Mutating a nanobody against a Paenibacillus PqqD family protein

Target, a PqqD family protein from Paenibacillus: MKLISGFSLRTIADSRVVVPVGETTINFKGMITLNGSGAFLWEQLGTDKTETELVLALQDEYEIDEQTALLDVKQFVEVLSRAGFLQ

Starting nanobody binder, numbered sequentially along the chain: EVQLVESGGGLVQPGGSLRLSCAASGRTDNVFFMGWYRQAPGKGRELVAGINLVRGRTGYADSVKGRFTISRDNAKNTLYLQMNSLRPEDTAVYYCAFETIDLSLPRNKVPDYWGQGTLVTVSS

Backbone model:
């Protein structure tokens, strides 16, 4: 799974935000806020990843157990899929 | 925060046309979808037309395809619904809604935004 193009992750005033770039700015005018762990998974999906790869990456970064990481990844991926962010 | 105000509802004869407007004030942060919903008496609220802002794609309920057109004003935070060839079964309160997304872990659900509704009556 991998993010579509047309969005960029930025840091503005200590906040992490996803903003549209290029042609996407025609349709999308706002920004999407996210926290540090959401931004981490967003960055991971800049390249093609499996669910297992995302879980391992999250555990390595945040020292959380596998069940917690799996639930967080599943929920994050579901939200991205529903909104249309995944290729 | 976004505030949504619908206008353009009214009484119209079958075959007639109406244009609904949804004026949005405030920032549209976290909004990924803009839609028109309707609720007929004794029925649930249903999606009529929507725009997915991430993909830039529009969609319509089968019951309104070819008759209704959703659009936006590029310079204004205004969503439109052009309703042509209206039928008595289109009679409903029409609502504008902006759906939100939260990409934080753990999730913090940001509430969707809803207008107060505008009544459309299609009757002879």
């Amino acid at each position: 799974m991998k993010l579509i193009s047309g969005f960029s992750l930025r840091t503005i005033a200590d906040s992490r935000v996803v903003v549209p770039v290029g042609e996407t700015t025609i349709n999308f005018k706002g920004m999407i806020t996210l926290n540090g762990s959401g931004a981490f998974l967003w960055e991971q999906l800049g390249t093609d990843k499996t669910e297992t790869e995302l879980v391992l990456a999250l555990q390595d970064e945040y020292e959380i157990d596998e069940q917690t990481a799996l639930l967080d990844v599943k929920q994050f991926v579901e939200v991205l899929s529903r909104a249309g962010f995944l290729q | 925060e976004v505030q949504l105000v619908e206008s353009g509802g009214g009484l119209v004869q079958p075959g007639g046309s109406l244009r609904l407007s949804c004026a949005a004030s405030g920032r549209t942060d976290n909004v990924f979808f803009m839609g028109w919903y309707r609720q007929a008496p004794g029925k649930g609220r249903e999606l009529v037309a929507g725009i997915n802002l991430v993909r830039g794609r529009t969609g319509y309920a089968d019951s309104v395809k070819g008759r209704f057109t959703i659009s936006r004003d590029n310079a204004k935070n205004t969503l439109y619904l052009q309703m042509n060839s209206l039928r008595p079964e289109d009679t409903a309160v029409y609502y504008c809604a902006f759906e939100t997304i939260d990409l934080s872990l753990p999730r913090n659900k940001v509430p969707d935004y809803w207008g107060q509704g505008t009544l459309v009556t299609v009757s002879s």

All structures and binding effects here are computer predictions, not measurements.

1. What consequence is D29S, in the binder's CDR1, predicted to have for binding? Result: essentially none, so the starting design remains the template, the best design so far. D29 hydrogen-bonds to the backbone of target M31, whereas serine only grazes that residue. The bond appears dispensable.

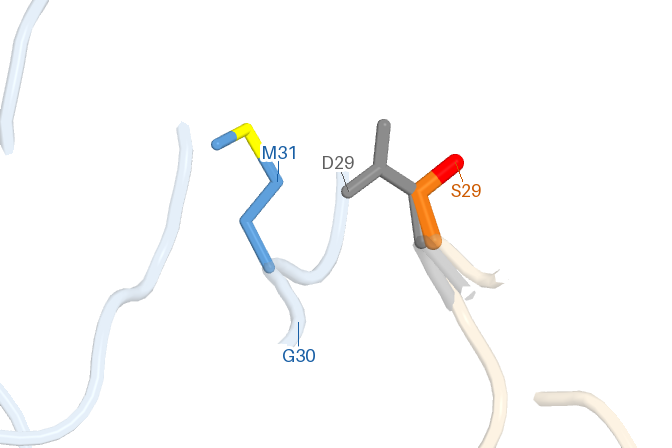
D29S beside target G30 and M31, with the old side chain gray, the new one orange and target residues blue. In every panel, a dashed line is a polar contact in that particular model; the discussion ignores those that don't recur across predictions.

2. Should the CDR3 mutation I101F be taken forward? Result: no; it is predicted to undermine binding. I101 rests against target I32, V79 and F85. Phenylalanine trades V79 for F28, and binder D29 and N30 lose their hydrogen bonds to the backbone of target M31 and T33. The ring is suitably hydrophobic, but its bulk may displace CDR1.

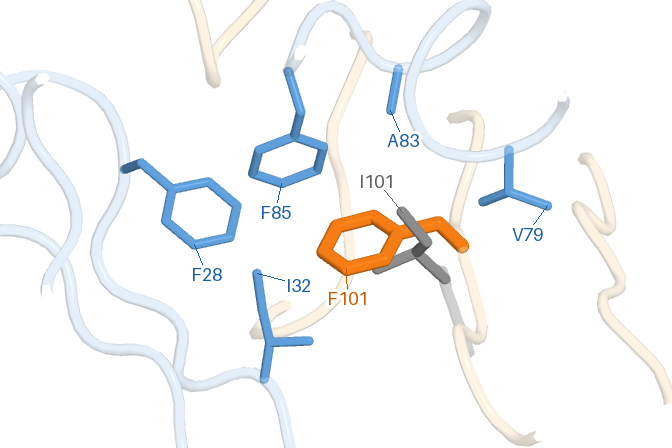
I101F among target F28, I32, V79 and F85.

3. Is it correct that the N52P, D102G, S104I mutant outperforms the template? Result: incorrect; its predicted binding is far poorer. The template's N52, in CDR2, hydrogen-bonds to the backbone of target A83, and S104, in CDR3, to that of N35; D102 is peripheral. Proline and isoleucine lack hydrogen-bonding side chains, and glycine may loosen CDR3. With no reliable binding arrangement found, the blame cannot be divided.

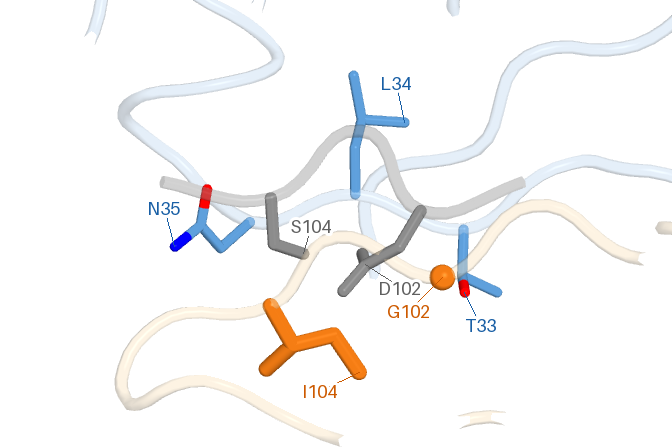
S104I and D102G near target T33, L34 and N35, with the mutant laid onto the earlier design's pose.

4. Does combining L53E, L103M and S104F hurt binding? Result: yes, severely, by prediction. In the template, L53 of CDR2 leans on target F28, L103 of CDR3 fills a hydrophobic pocket formed by target I32, L34, W42, F76 and L80, and S104 bonds to target N35. The mutant cannot be placed convincingly. A charge beside an aromatic ring, a reshaped pocket residue or the missing hydroxyl could each contribute.

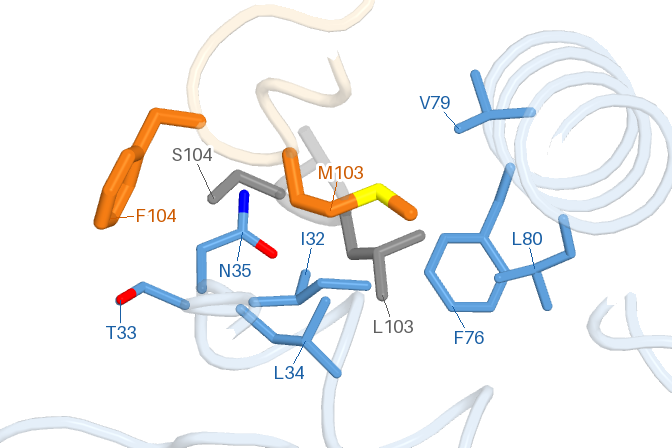
L103M and S104F near target I32, L34, N35, F76 and L80.

5. Is the L103Y mutant likely to gain or lose affinity? Result: it is predicted to lose a great deal. This mutation alone leaves no trustworthy model of the complex. Leucine's pocket, lined by target I32, L34, W42, F76 and L80, probably has neither room for tyrosine's ring nor a partner for its hydroxyl.

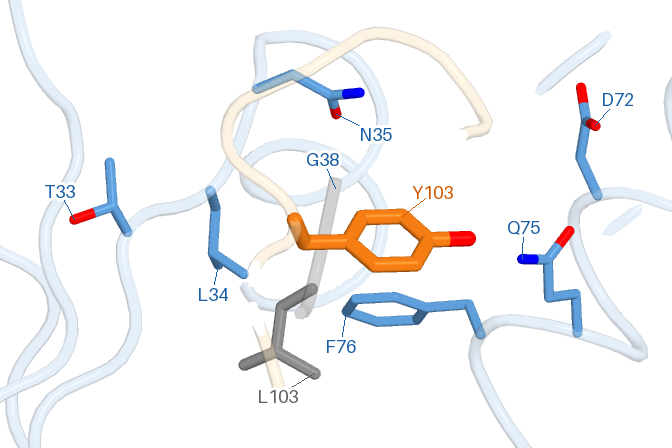
L103Y near target L34, N35, G38 and F76.

6. Does the N30D, V54L, I101S mutant hold the target more tightly? Result: seemingly not; its modelled grip loosens. In CDR1, D30 loses the hydrogen bonds N30 made to target M31 and T33. In CDR2, L54 keeps target F7 and F85 and reaches I26 and N27, but leaves F28, A83 and G84. S101 gains hydrogen bonds to target M31 and T33 while giving up V79 and F85. The new polar contacts apparently fail to repay the combined losses.

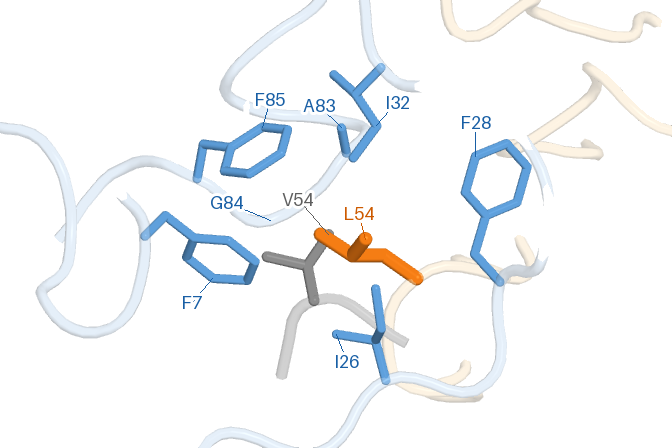
V54L among target F7, I26, F28 and F85.

7. What does N52M do to predicted binding? Result: it weakens it. Methionine lies against target A83 but cannot reproduce asparagine's hydrogen bond to its backbone. Binder N30 also loses its bonds to the backbone of target M31 and T33. A small polar residue seems better suited to this spot.

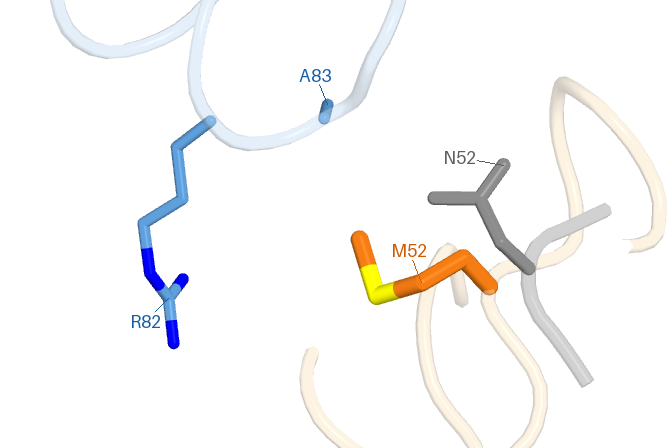
N52M beside target R82 and A83.

8. Should F32L, in CDR1, join the template? Result: no; it is expected to undermine binding badly. F32 lies against target R82 and A83, at the end of a helix, and with leucine no dependable complex emerges. Hydrophobicity alone is apparently insufficient; the broad, flat ring may be needed to cover this surface.

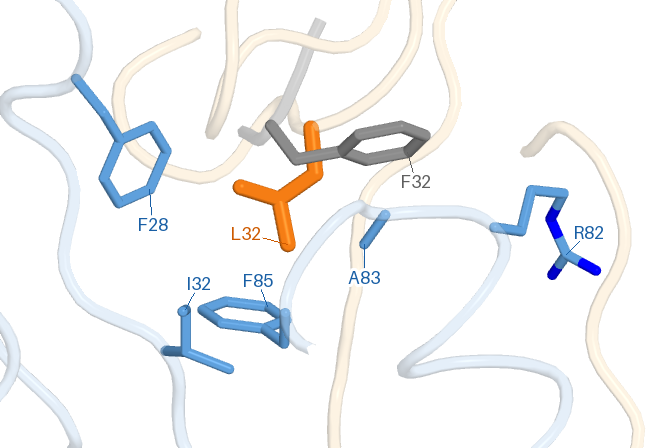
F32L near target R82, A83 and F85.

9. Is it fair to say that the N108P mutant outperforms the template? Result: yes; it is predicted to bind better and becomes the new template. Neither residue at this CDR3 position touches the target consistently, so contacts do not explain the gain. Proline restricts the backbone and may help hold the loop in its binding shape.

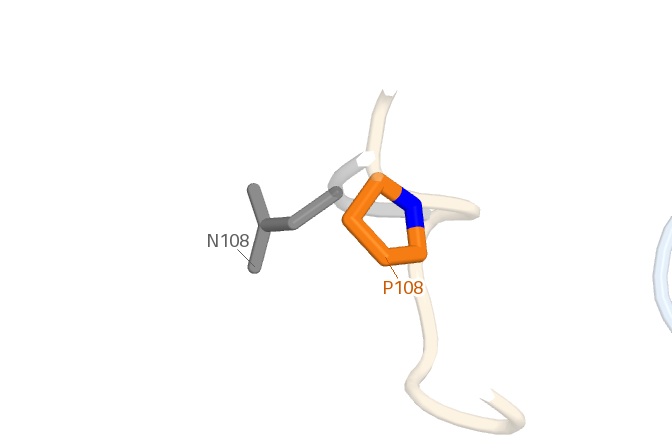
N108P, with no target residue close enough to be drawn.

10. Does L105D, in CDR3, hurt binding? Result: yes, the predicted damage is large. L105 nestles against target S37, G38, L41, D72 and F76, while its backbone hydrogen-bonds to N35 and S37. Aspartate keeps none of these contacts, and neighboring binder S104 shifts from target N35 to T33. Burying a charge is costly, and target D72 probably repels it too.

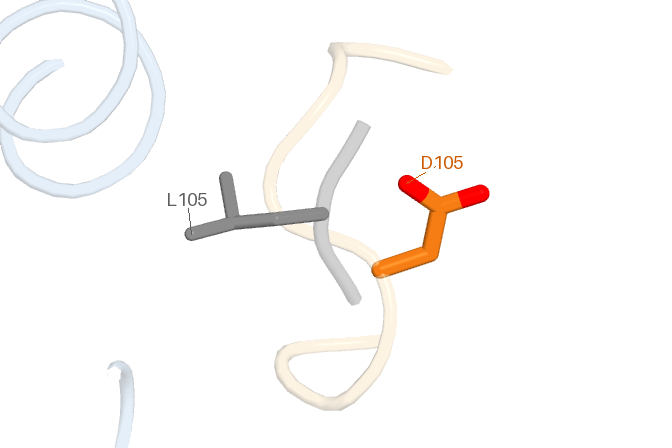
L105D, with the old binder laid onto the new pose and no target residue close enough to be drawn.

11. Is the D29I, F32E, V54N mutant likely to gain or lose affinity? Result: a heavy loss is predicted. No credible placement is found. The mutations remove the side chain bonding to target M31, the ring over target R82 and A83, and a valine tucked among target F7, F28, A83, G84 and F85. Given mutant 8, losing the ring might suffice, although its effect is not isolated here.

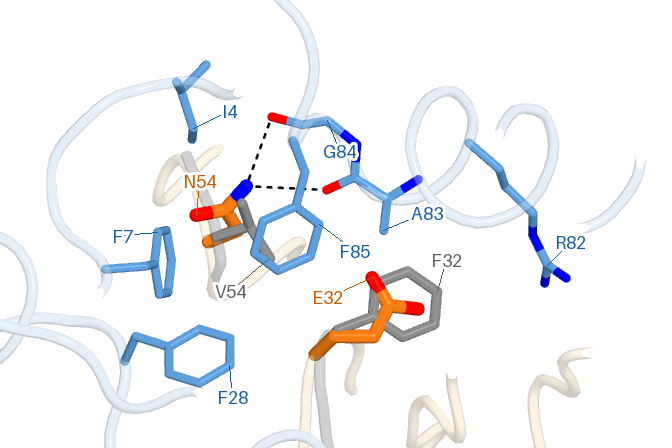
V54N and F32E near target F7, F28, R82, A83 and F85.

12. Does the D102Y, S104W, R107F mutant, altered only in CDR3, grip more tightly? Result: seemingly not; predicted binding stays similar and the template is kept. Y102 only brushes target T33, on which D102 rested. W104 loses serine's bond to target N35, but bonds to T33 and spreads over T33, L34 and N35. F107 gives up a salt bridge to target E78, escapes the like charge of R82 and adds contact with F76. Gains and losses may cancel, and position 104 evidently can accept bulk in this combination.

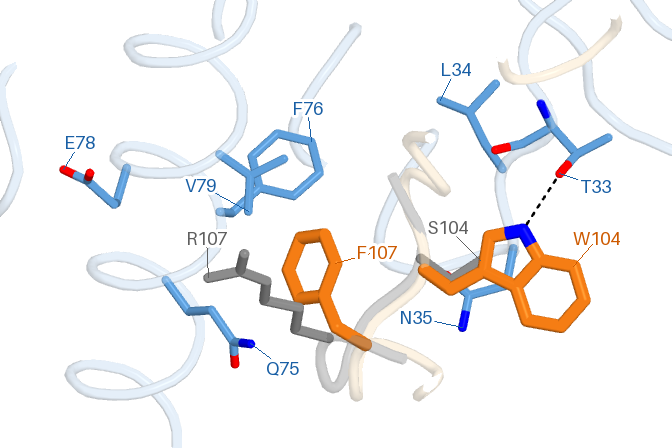
S104W and R107F along target T33, N35, Q75, F76 and V79.

13. What consequence does V110I, in CDR3, have for binding? Result: predicted binding becomes stronger, and the mutation joins N108P in the template. Valine makes no lasting contact, whereas isoleucine reaches target V79 and R82. One extra carbon apparently closes the gap to this helix and extends the hydrophobic interface.

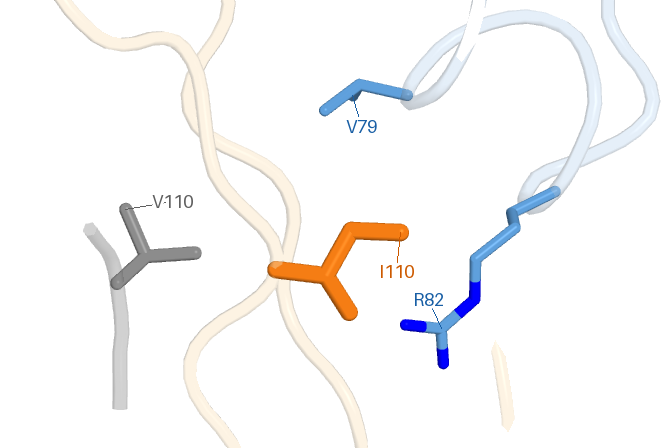
V110I beside target V79 and R82, with the old binder laid onto the new pose.

14. Should I101V be taken forward? Result: it is optional; predicted binding is about the same, and the template keeps isoleucine. Valine retains target I32 and F85 but no longer reaches V79. Slight trimming seems easier to accommodate here than the enlargement in mutant 2.

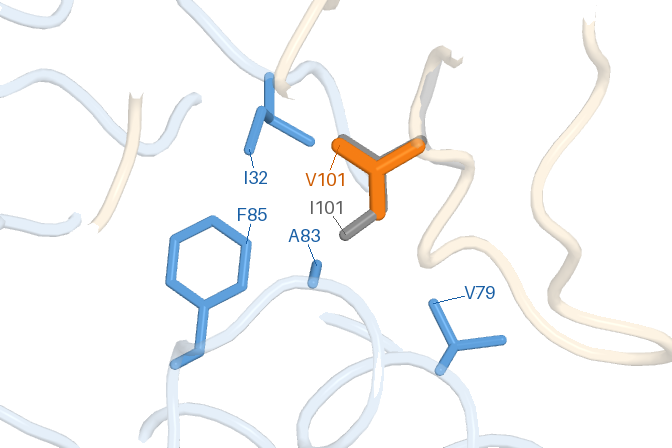
I101V among target I32, V79 and F85.

15. Is it correct that the D102N, P111N, D112L mutant outperforms the template? Result: correct, by prediction, and all three CDR3 mutations are carried forward. Position 102 only skims target V79 before and after, 111 and 112 make no persistent contact, and binder L53 loses its contact with target F28. The contacts therefore offer no explanation. Removing two negative charges or changing the loop's shape may help, but no single mutation can be credited.

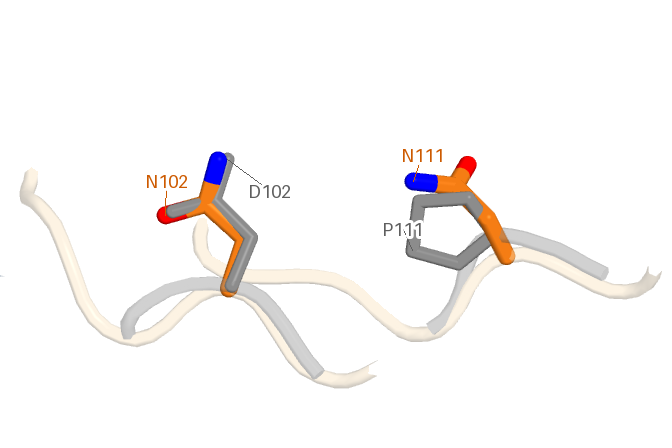
D102N and P111N, with no target residue close enough to be drawn.

16. Does E99M, in CDR3, hurt binding? Result: no; predicted binding is essentially unchanged, and the template stands. The salt bridge from E99 to target R82 disappears, and methionine finds no replacement contact. The ion pair may be worth little because both charges pair well with water.

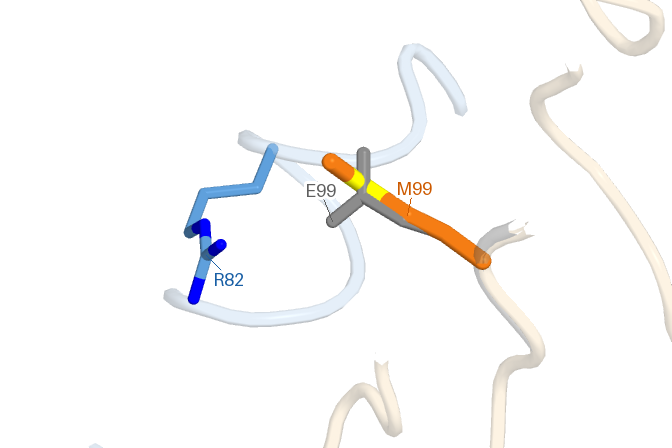
E99M near target R82.

17. Is the P106D mutant likely to gain or lose affinity? Result: it is expected to lose affinity. This CDR3 proline only grazes target D72, and aspartate only grazes N35, yet binder S104 loses its hydrogen bond and packing with N35. Proline may brace the loop, and an acid near target D72 may also be unfavorable.

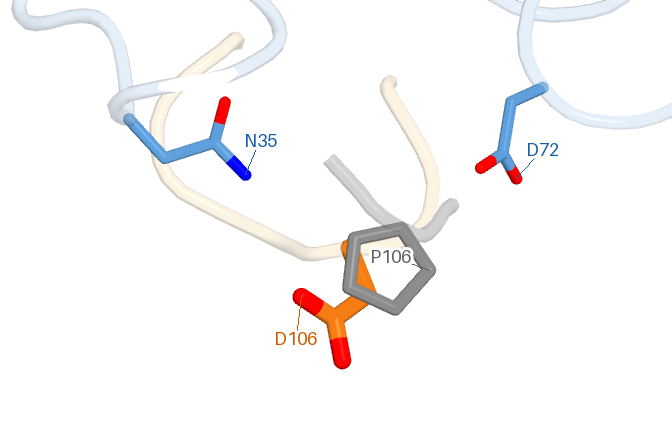
P106D near target N35 and D72.

18. Does the V31A, L53F, L103T mutant hold on more tightly? Result: seemingly not; its modelled grip is far looser. Position 31, in CDR1, remains marginal, and F53 replaces a backbone hydrogen bond to target N27 with packing on N27 and F28. T103 keeps target I32 and L34 and bonds to T33, but loses W42, F76 and L80. Binder I101 and S104 also let go of target F85 and N35, respectively. An underfilled pocket is a plausible cause, though three mutations act together.

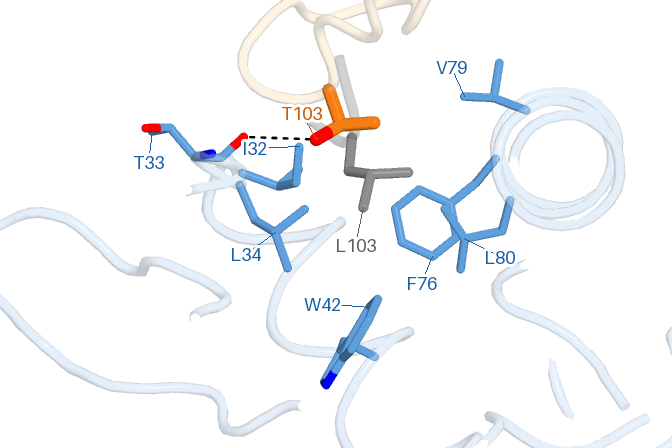
L103T among target I32, L34, W42, F76 and L80.

The best design is mutant 15, carrying D102N, N108P, V110I, P111N and D112L. It is predicted to bind far better than the starting design, with a confidently modelled interface in which P108 now rests on target Q75 and F76.

Final sequence: EVQLVESGGGLVQPGGSLRLSCAASGRTDNVFFMGWYRQAPGKGRELVAGINLVRGRTGYADSVKGRFTISRDNAKNTLYLQMNSLRPEDTAVYYCAFETINLSLPRPKINLYWGQGTLVTVSS

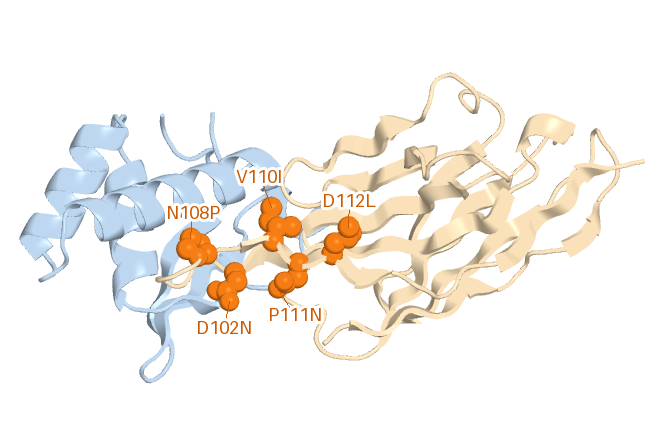
The final complex, with the target pale blue, the binder pale orange and side chains that differ from the start as orange spheres.

What does this target want from a binder? The predictions favor well-fitted aliphatic side chains in CDR3: leucine at 103 in the pocket around target W42, leucine at 105 against target L41 and F76, isoleucine or valine at 101 beside target F85, and isoleucine at 110 over target V79 and R82. They also favor prolines at 106 and 108, perhaps for loop shape, and D102N, P111N and D112L as a set.

Around that core, they favor phenylalanine at 32 over target A83 and asparagine at 52 bonding to its backbone. Binder V54 against target F7 and F85, and R55 bonding to the backbone of target G84 and L86, complete the modelled edge, though neither is tested alone. The side chains of binder D29 and E99 appear negotiable.

The changes to avoid, by these predictions, are aromatic rings at 101 or 103, acids at 105 or 106, loss of the ring at 32, methionine at 52 and probably a small polar residue at 103.